# Reading a Nanobody Interface on HypA, One Question at a Time

The target is the hydrogenase maturation factor HypA from Thermoplasmata, and the binder is a nanobody; residues are numbered sequentially along each chain.

Target sequence: MHEFSVMSQIIDGLIEESKKWNAVKVEEVFLDLGDFTMLGEEQLKFSYEILSKDTILQGSTLTINHVKGTIECDCGFKGEMSPSEDSPHRIVPILECPKCRGPARIVNGRECTIKNLRLVVPDV
Starting binder sequence: QVQLQESGGGLVQAGGSLRLSCAASGNISSDYAMGWYRQAPGKEREFVAGIYDSRAYPADSVKGRFTISRDNAKNTVYLQMNSLKPEDTAVYYCAAYDKSSGQEYWGQGTQVTVSS

Backbone model:
Amino acid sequence: MHEFSVMSQIIDGLIEESKKWNAVKVEEVFLDLGDFTMLGEEQLKFSYEILSKDTILQGSTLTINHVKGTIECDCGFKGEMSPSEDSPHRIVPILECPKCRGPARIVNGRECTIKNLRLVVPDV
Amino acid sequence: QVQLQESGGGLVQAGGSLRLSCAASGNISSDYAMGWYRQAPGKEREFVAGIYDSRAYPADSVKGRFTISRDNAKNTVYLQMNSLKPEDTAVYYCAAYDKSSGQEYWGQGTQVTVSS
């Protein structure tokens, strides 16, 4: 599944970052998740629970911050565009401009990145 | 290798209940994450509920209505679906994720149809 693969890469990076700081505990992980990634928040949290076990991340909290999708179009439209609130998991082969129905370009909303990491590090 | 077979789907009236079963060929260890997913026509497949070890992780949309469980002696995962709504109509898939290898296994799916 795409979410397990994505989370596996995130977990590897988090472990490496924690080692770099000689952390003794990870308390909280903050992830920015864009509207256009088509990744499920709940499946990401499930995969985090599975893949964080038996690592320094075990027992930490994953907090997901949603990033609004924004688009622009050659017709001059620039603005926010959300997936349908009624059907967030649709298969959409082409994004359409809400003004002209032409092809739209994504400006923001493809993020799946660690924003912040809260660690406990040993005293000097 | 693991093969998964769903059963228990069907047609039910809104407010009714169904129990889905996912039988595995081969021994599913506690290191496998098991889950139920569903796909309605024209929509992407969505997560319904997962179970890892003995802990259940239901999606918010089904929390309190659906219960995932696991019987290791029967090598089977269940989804008890209560208080069904027309919005629950979909093909339901069982999936397994082997944490140690990164391998994923999927069943063929079973249709659940909830009439109003």

Nothing here has been measured in a lab: the structures are computed, and each effect is called from how a structure prediction model scores the interface.

## The first loop, the second loop and the tip of the third

What happens to affinity for the target when A33->L/G50->M/A59->V/Y97->R goes into the starting design, our first running best? In the binder, A33 rests on the target's F46 and I50, G50 and A59 only brush F46 and E42, and Y97 lies against F4 and L51. Predicted affinity holds steady, so the starting design stays. The pose shifts: L33 meets F4 and I50, M50 reaches F4, V59 touches E42, and R97 contacts M1 and F4 and hydrogen-bonds to S5. Binder R55 gains a salt bridge with E49, while K99 loses its bond to the backbone of I50. Gains and losses probably offset each other, and four mutations at once hide who did what.

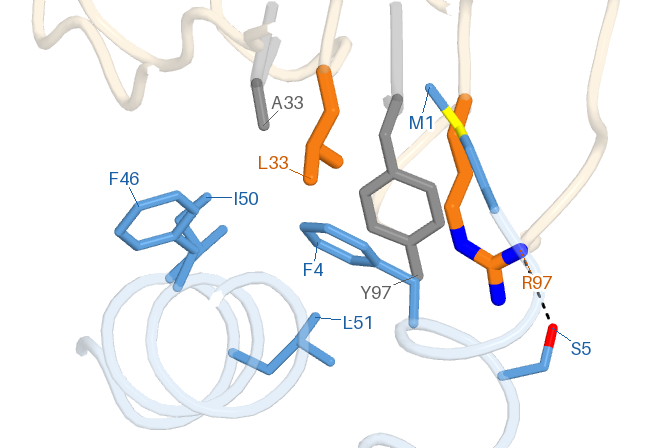
Binder mutations Y97->R and A33->L beside target residues M1, F4, S5, F46, I50 and L51, with the old side chains gray, the new ones orange and the target's residues blue. Each close-up shows one of several predicted models, with close polar atoms joined by dashes; the discussion ignores those that don't recur across predictions.

Now keep Y97->R but pair it with D53->L. D53 sits close to the target's K53, and Y97 still covers F4 and L51. Does this design gain or lose affinity relative to the running best? It loses a great deal, by prediction, and is set aside. The model can't settle on a placement, so there are no new contacts to read. Arginine at 97 was tolerated in the previous company, so perhaps losing an acid near a lysine matters here, but the pair can't be separated.

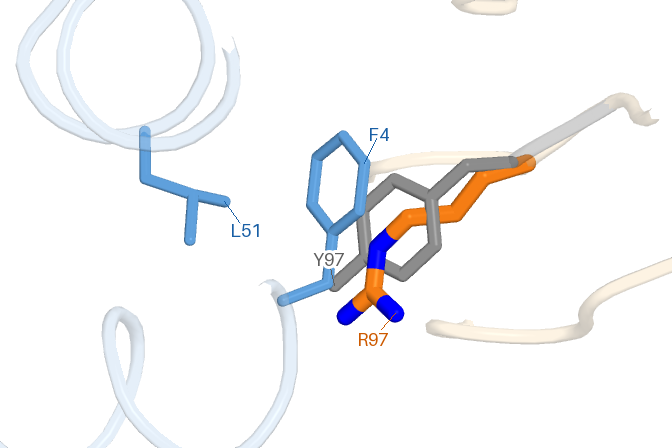
Binder mutation Y97->R laid onto the earlier design's pose, near target residues F4 and L51.

Weaker or stronger: the binder with K99->I alone? K99's side chain hydrogen-bonds to the backbone of I50 and K53 on the target and lies along I50 and L51. Weaker, the model predicts, and the starting design remains the running best. I99 keeps only I50. The likely reason is polarity: isoleucine's side chain can't form hydrogen bonds.

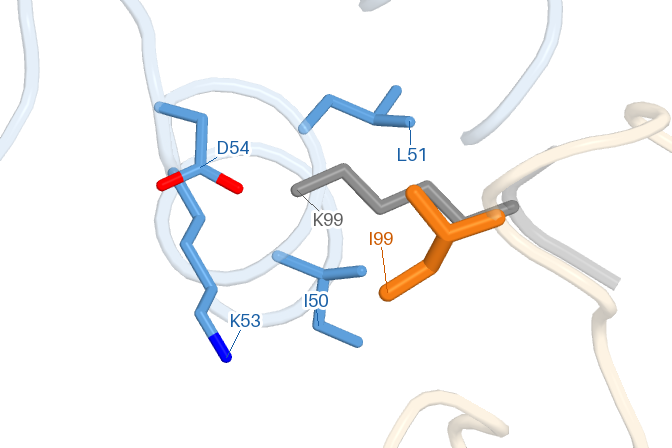
Binder mutation K99->I beside target residues I50, L51, K53 and D54.

Does Y97->F, on its own, weaken or strengthen binding? The tyrosine covers F4 and L51, and the mutation removes just its hydroxyl. Neither: predicted binding is steady, and the running best is unchanged. F97 now meets M1, F4 and F46. Elsewhere Y52 picks up F46 and E49, while D60's backbone gives up its hydrogen bond to E42. The aromatic ring probably matters more here than the hydroxyl.

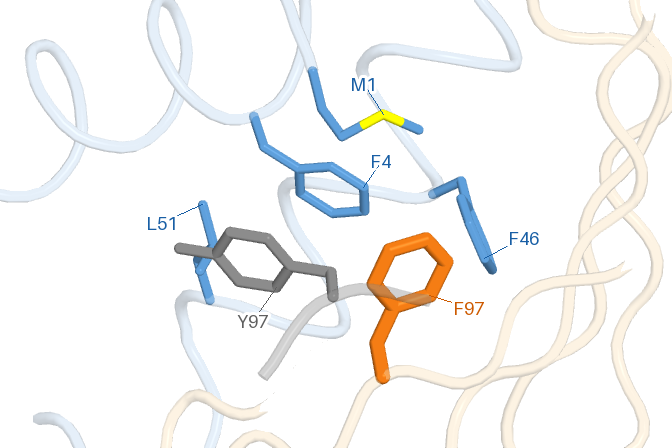
Binder mutation Y97->F beside target residues M1, F4, F46 and L51.

## The floor of the second loop and position 104

What does G50->F/I51->F/Y52->S/E104->V do to the interaction? G50 and I51 graze the target's F46, Y52 lies on I50 and K53, and E104 touches M1 while its side chain hydrogen-bonds to M1's backbone. The prediction is that the interaction loosens drastically, so the starting design stays in front. No trustworthy pose remains. Serine gives up tyrosine's ring and valine can't replace glutamate's hydrogen bond; either loss could contribute, as could the bulk of two phenylalanines.

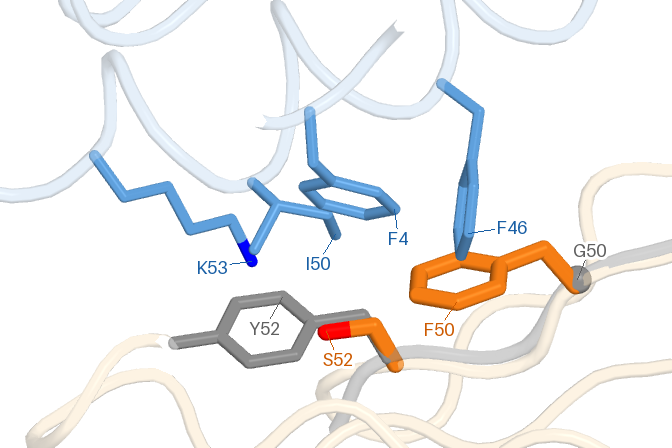
Binder mutations Y52->S and G50->F laid onto the earlier design's pose, near target residues F4, F46, I50 and K53.

Suppose a colleague asks you to check a smaller set, G50->F/E104->R. Glycine 50 still only grazes F46, and E104 still holds M1. Is this a better binder than the running best? No, it is predicted to be a far poorer one, and the running best stands. Again the model offers no reliable placement. Phenylalanine at 50 is common to both this design and the previous one, which makes its bulk a suspect, but E104->R also reverses a charge.

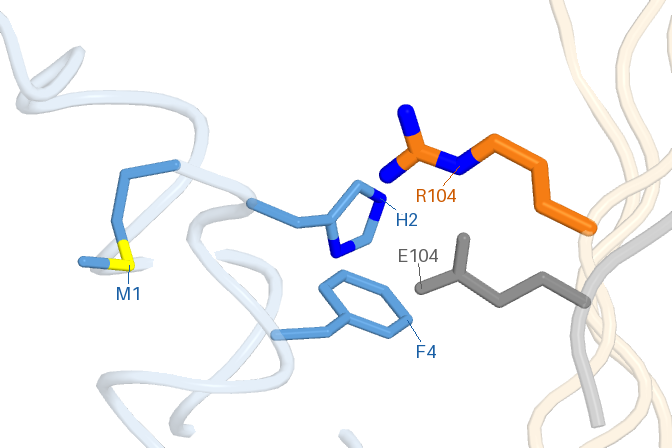
Binder mutation E104->R beside target residues M1, H2 and F4.

What becomes of affinity with G50->N/Y57->R/A59->R/E104->D? Y57 packs against F46 and E49, E104 holds M1, and G50 and A59 make only slight contact with F46 and E42. Predicted affinity falls sharply, and the starting design is kept. The interface can't be placed with confidence. One plausible cost is the loss of Y57's aromatic ring beside F46, though any of the four mutations might be responsible.

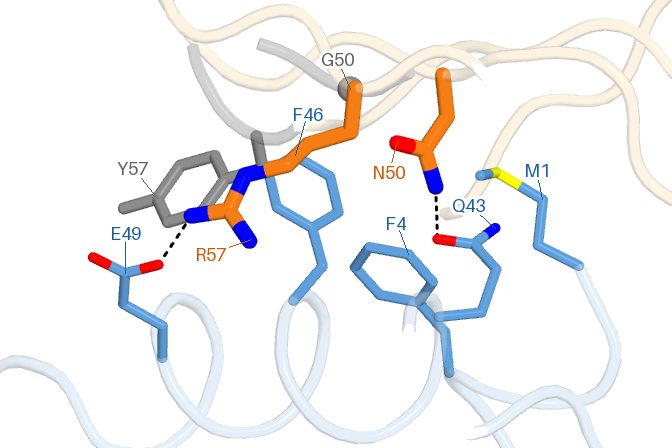
Binder mutations Y57->R and G50->N beside target residues M1, F4, Q43, F46 and E49.

Here is a gentler case: S54->G/A56->T, at two second-loop residues with no lasting contact with the target. Does the design gain or lose affinity? It gains, by prediction, and becomes the new running best, carrying G54 and T56 forward. Yet neither new residue touches the target steadily. The one new contact is D53 settling against the target's K53, an acid beside a base. That may help, but the contacts don't really explain the gain.

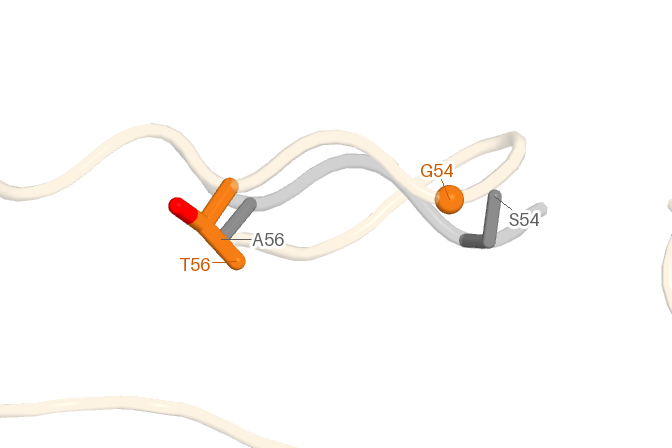
Binder mutations S54->G and A56->T, with no target residue close enough to be drawn.

## Positions 33, 52 and 99 against the helix

Stronger or weaker: this new running best with A33->Y/Y57->N? A33 touches F46 and I50, and Y57 touches F46 and E49. Weaker, says the prediction, so the design with G54 and T56 stays. Y33 actually reaches more of the target, adding M1 and F4, and R55 forms a salt bridge with E49. But N57 keeps only F46, and F47 lets go of both E42 and F46. Asparagine has no aromatic ring to offer F46, which may outweigh the gains, though the two mutations were not tested apart.

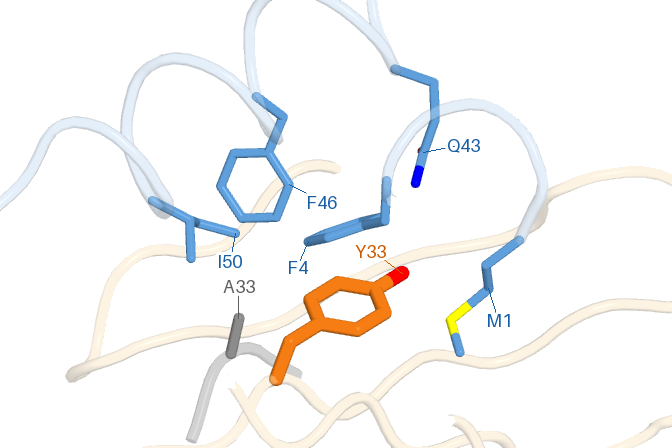
Binder mutation A33->Y beside target residues M1, F4, Q43, F46 and I50.

Does Y52->D/A59->L/Y97->V/K99->V weaken or strengthen binding? Y52 lies on I50 and K53, A59 skims E42, Y97 covers F4, I50 and L51, and K99 hydrogen-bonds to the backbone of I50 and K53. It weakens binding severely in the model, and the running best is untouched. D52 does form a salt bridge with K53, but it also sits near E49, a like charge. V97 keeps only F4, V99 only I50, and L59 still just skims E42. The smaller, nonpolar valines probably cost contact, though no single mutation can be blamed.

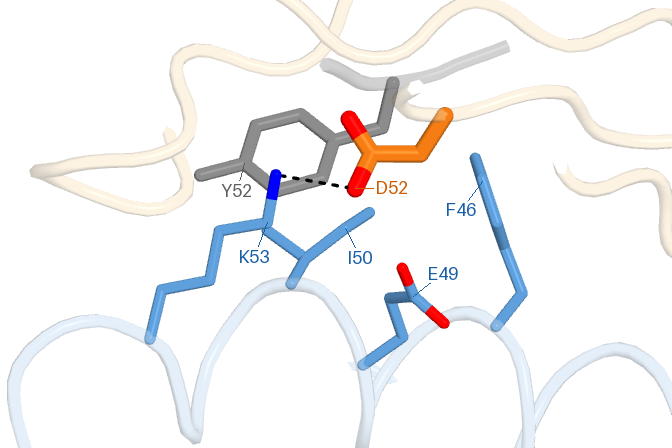
Binder mutation Y52->D beside target residues F46, E49, I50 and K53.

What does K99->Y, alone, do to the interaction? Remember what the lysine has: hydrogen bonds to the backbone of I50 and K53, and packing on I50 and L51. The mutation is predicted to tighten the interaction, so Y99 joins G54 and T56 in the running best. Y99 packs on I50 and K53 and hydrogen-bonds to the target's D54. Around it, Y52 reaches E49 and R55 forms a salt bridge with E49, while F47 loses E42. Tyrosine probably suits this spot because it pairs a broad ring with a polar group, where isoleucine had neither.

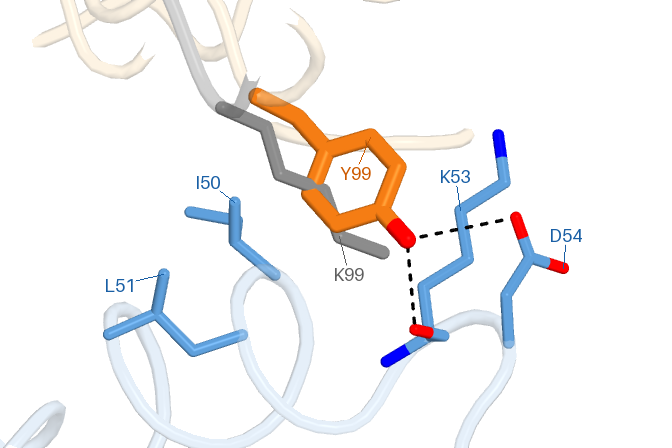
Binder mutation K99->Y beside target residues I50, L51, K53 and D54.

## The acidic edge and the greasy patch

Is the version with S29->D/R55->K/Y57->F/E104->W a better binder than the running best? S29 touches nothing steadily, R55 has its salt bridge with E49, Y57 covers E42, K45 and F46, and E104 now only packs on M1. Yes, it is predicted to be the better binder, and all four mutations are carried forward. W104 spreads over M1, F4, F46 and I50. K55 keeps the salt bridge and packs on E49, F57 adds E49 to its contacts, and D29 still touches nothing steadily. A large aromatic side chain fits a greasy patch, so W104 may contribute much, but nothing isolates it.

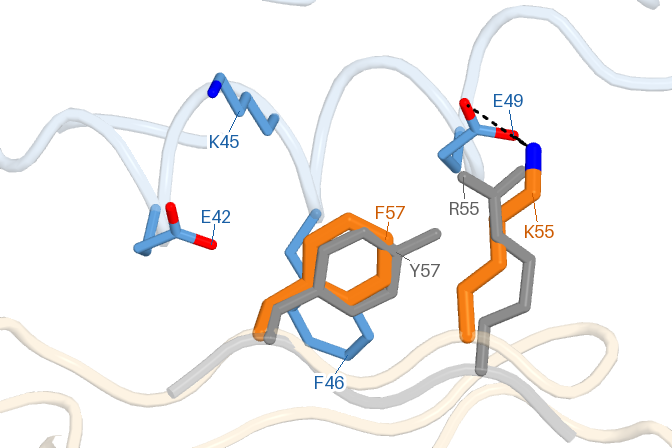
Binder mutations Y57->F and R55->K beside target residues E42, K45, F46 and E49.

What happens to affinity with M34->L/K55->D/Y99->I/S100->V? K55 pairs with E49, Y99 packs on I50 and K53 and bonds to I50's backbone, M34 barely meets F46, and S100 meets nothing steadily. Predicted affinity falls, and the running best holds its place. D55 now sits beside E49, acid against acid. I99 keeps only I50, W104 loses F46 and I50, and positions 34 and 100 are much as before. Repulsion at E49 is a likely cost, and so is the lost tyrosine, since isoleucine at 99 also did worse than lysine when tested alone.

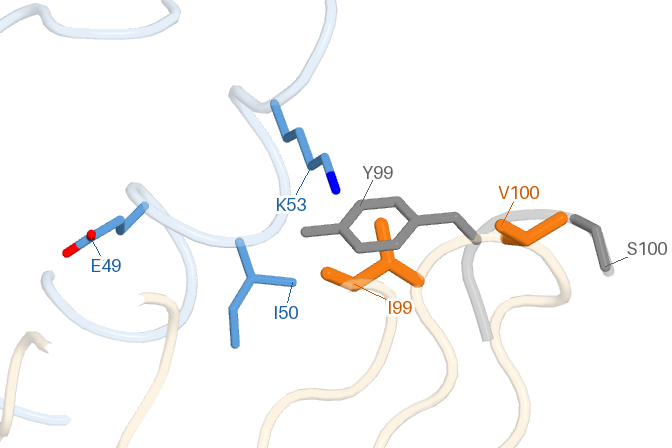
Binder mutations Y99->I and S100->V beside target residues E49, I50 and K53.

Try one mutation, F57->M. The phenylalanine lies across E42, K45, F46 and E49. Does affinity rise or drop relative to the running best? It drops steeply, by prediction, and F57 stays. The model finds no dependable pose. Methionine is greasy too, so what is missing is the aromatic ring, and that is probably what this position needs.

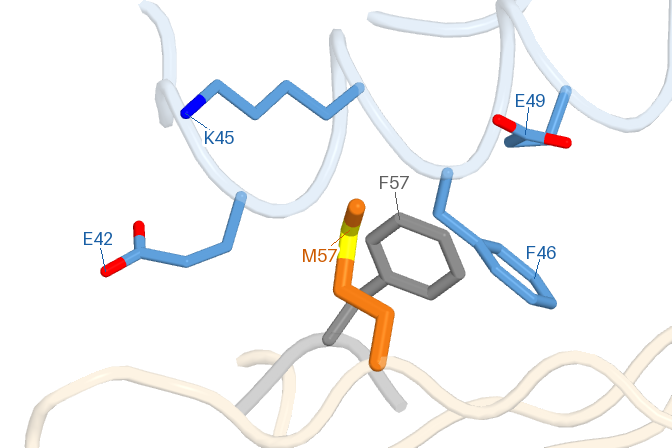
Binder mutation F57->M beside target residues E42, K45, F46 and E49.

Stronger or weaker: the binder with Y52->N/T56->D/Y97->F/Y99->G? Y52 meets E49 and I50, T56 just grazes E42, Y97 covers F4 and I50, and Y99 holds I50 and K53. Weaker, in the model's view, so the running best is kept. F97 retains both its contacts, but N52 only skims F46 and E49, D56 has no steady contact, and G99 has none either. Glycine has no side chain to offer, which probably hurts; Y97->F looked harmless by itself.

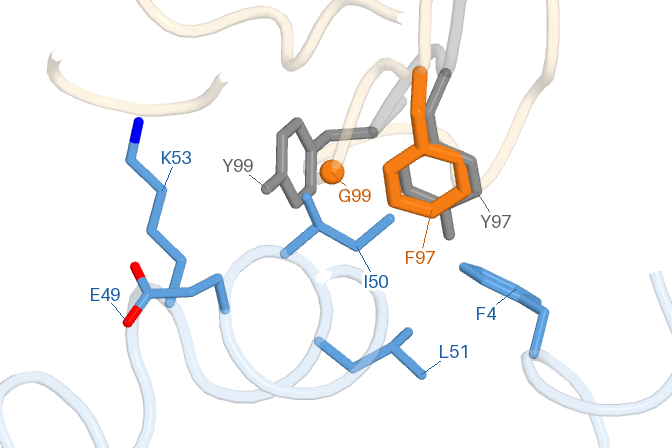
Binder mutations Y97->F and Y99->G beside target residues F4, E49, I50, L51 and K53.

Does A33->Q/G50->R/Y52->N/W104->D weaken or strengthen binding? A33 rests on F46 and I50, G50 grazes F46, Y52 meets E49 and I50, and W104 covers M1, F4, F46 and I50. It weakens binding greatly, by prediction, and the running best is unchanged. No confident placement survives. Swapping a large aromatic for a small charged residue on a greasy patch is a likely cost, though three other mutations came with it.

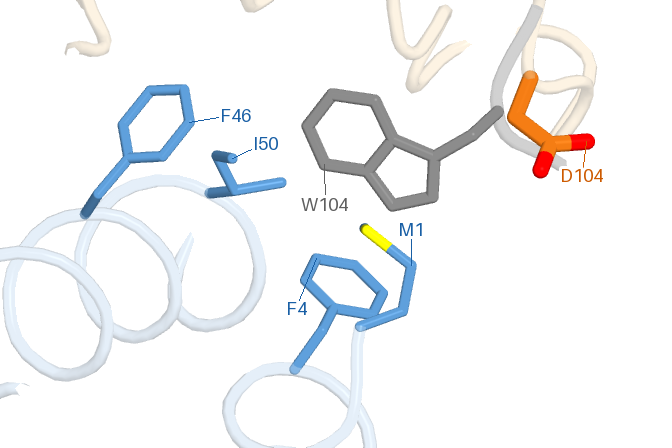
Binder mutation W104->D laid onto the earlier design's pose, near target residues M1, F4, F46 and I50.

What does F57->P/Y97->V do? F57 spans E42, K45, F46 and E49; Y97 covers F4 and I50. The interaction is predicted to loosen badly, and the running best stays. Once more there is no reliable pose to read. Both mutations remove an aromatic ring, and either loss may matter.

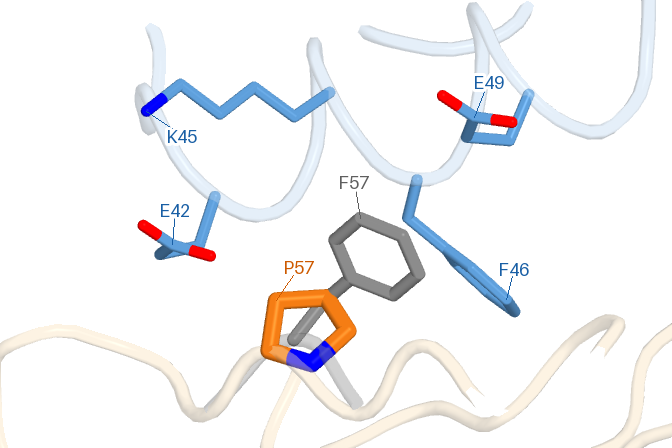
Binder mutation F57->P laid onto the earlier design's pose, near target residues E42, K45, F46 and E49.

And is Y52->H/Y99->W a better binder than the running best? Y52 meets E49 and I50; Y99 packs on I50 and K53 and bonds to I50's backbone. No, the two are predicted to be on par, so the running best is kept. H52 hydrogen-bonds to E49 but lets go of I50, while W99 keeps everything Y99 had. Each position stays aromatic, which probably explains the tie.

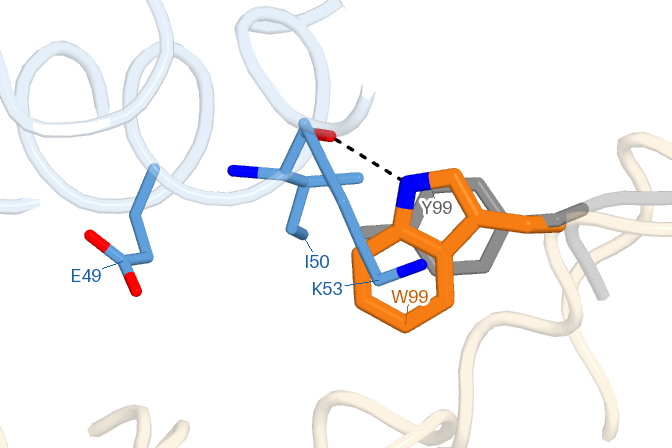
Binder mutation Y99->W beside target residues E49, I50 and K53.

## The whole interface

So which design leads overall? It is the one that took in S29->D/R55->K/Y57->F/E104->W on top of S54->G/A56->T and K99->Y. Its binding is predicted to be far better than the starting design's.

Best design sequence: QVQLQESGGGLVQAGGSLRLSCAASGNIDSDYAMGWYRQAPGKEREFVAGIYDGKTFPADSVKGRFTISRDNAKNTVYLQMNSLKPEDTAVYYCAAYDYSSGQWYWGQGTQVTVSS

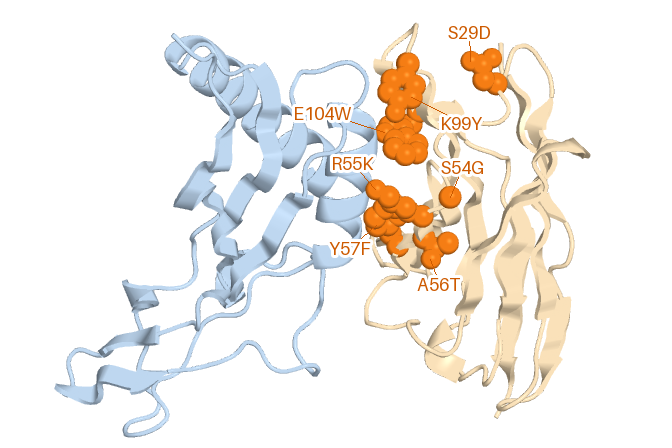
The whole final complex, with the target pale blue, the binder pale orange and the side chains that differ from the start shown as orange spheres.

## What this target wants from a binder

The predictions favor aromatic side chains over the greasy patch formed by M1, F4, F46 and I50. Position 57 is the clearest case: tyrosine and phenylalanine both serve, methionine alone is very costly, and asparagine, arginine and proline appear only in designs that lose. At 99, tyrosine beats lysine, tryptophan looks equivalent, and isoleucine is worse. At 97, phenylalanine matches tyrosine, valine appears only in losing sets, and arginine gives mixed results.

Position 104 seems to favor tryptophan, though it arrived with three other mutations; valine, arginine and aspartate there all came in sets that lost heavily. At 52, keep an aromatic: tyrosine works and histidine is tolerated, while serine, aspartate and asparagine came only in weaker designs.

Charge matters at the edges. Near E49, a basic residue at 55 is favored, and an acid is best avoided. Near K53, the binder's D53 is worth keeping, since its one replacement, leucine, came in a design that lost badly.

Finally, be careful with small residues near F46. Glycine at 50 is the safe choice: phenylalanine, asparagine and arginine appear only in heavy losses, although methionine was once tolerated. Alanine at 33 is also sensible, since leucine brought no gain and tyrosine and glutamine came in losing sets. Most of these lessons rest on mutations made together, so treat them as good first guesses, to be tested one at a time.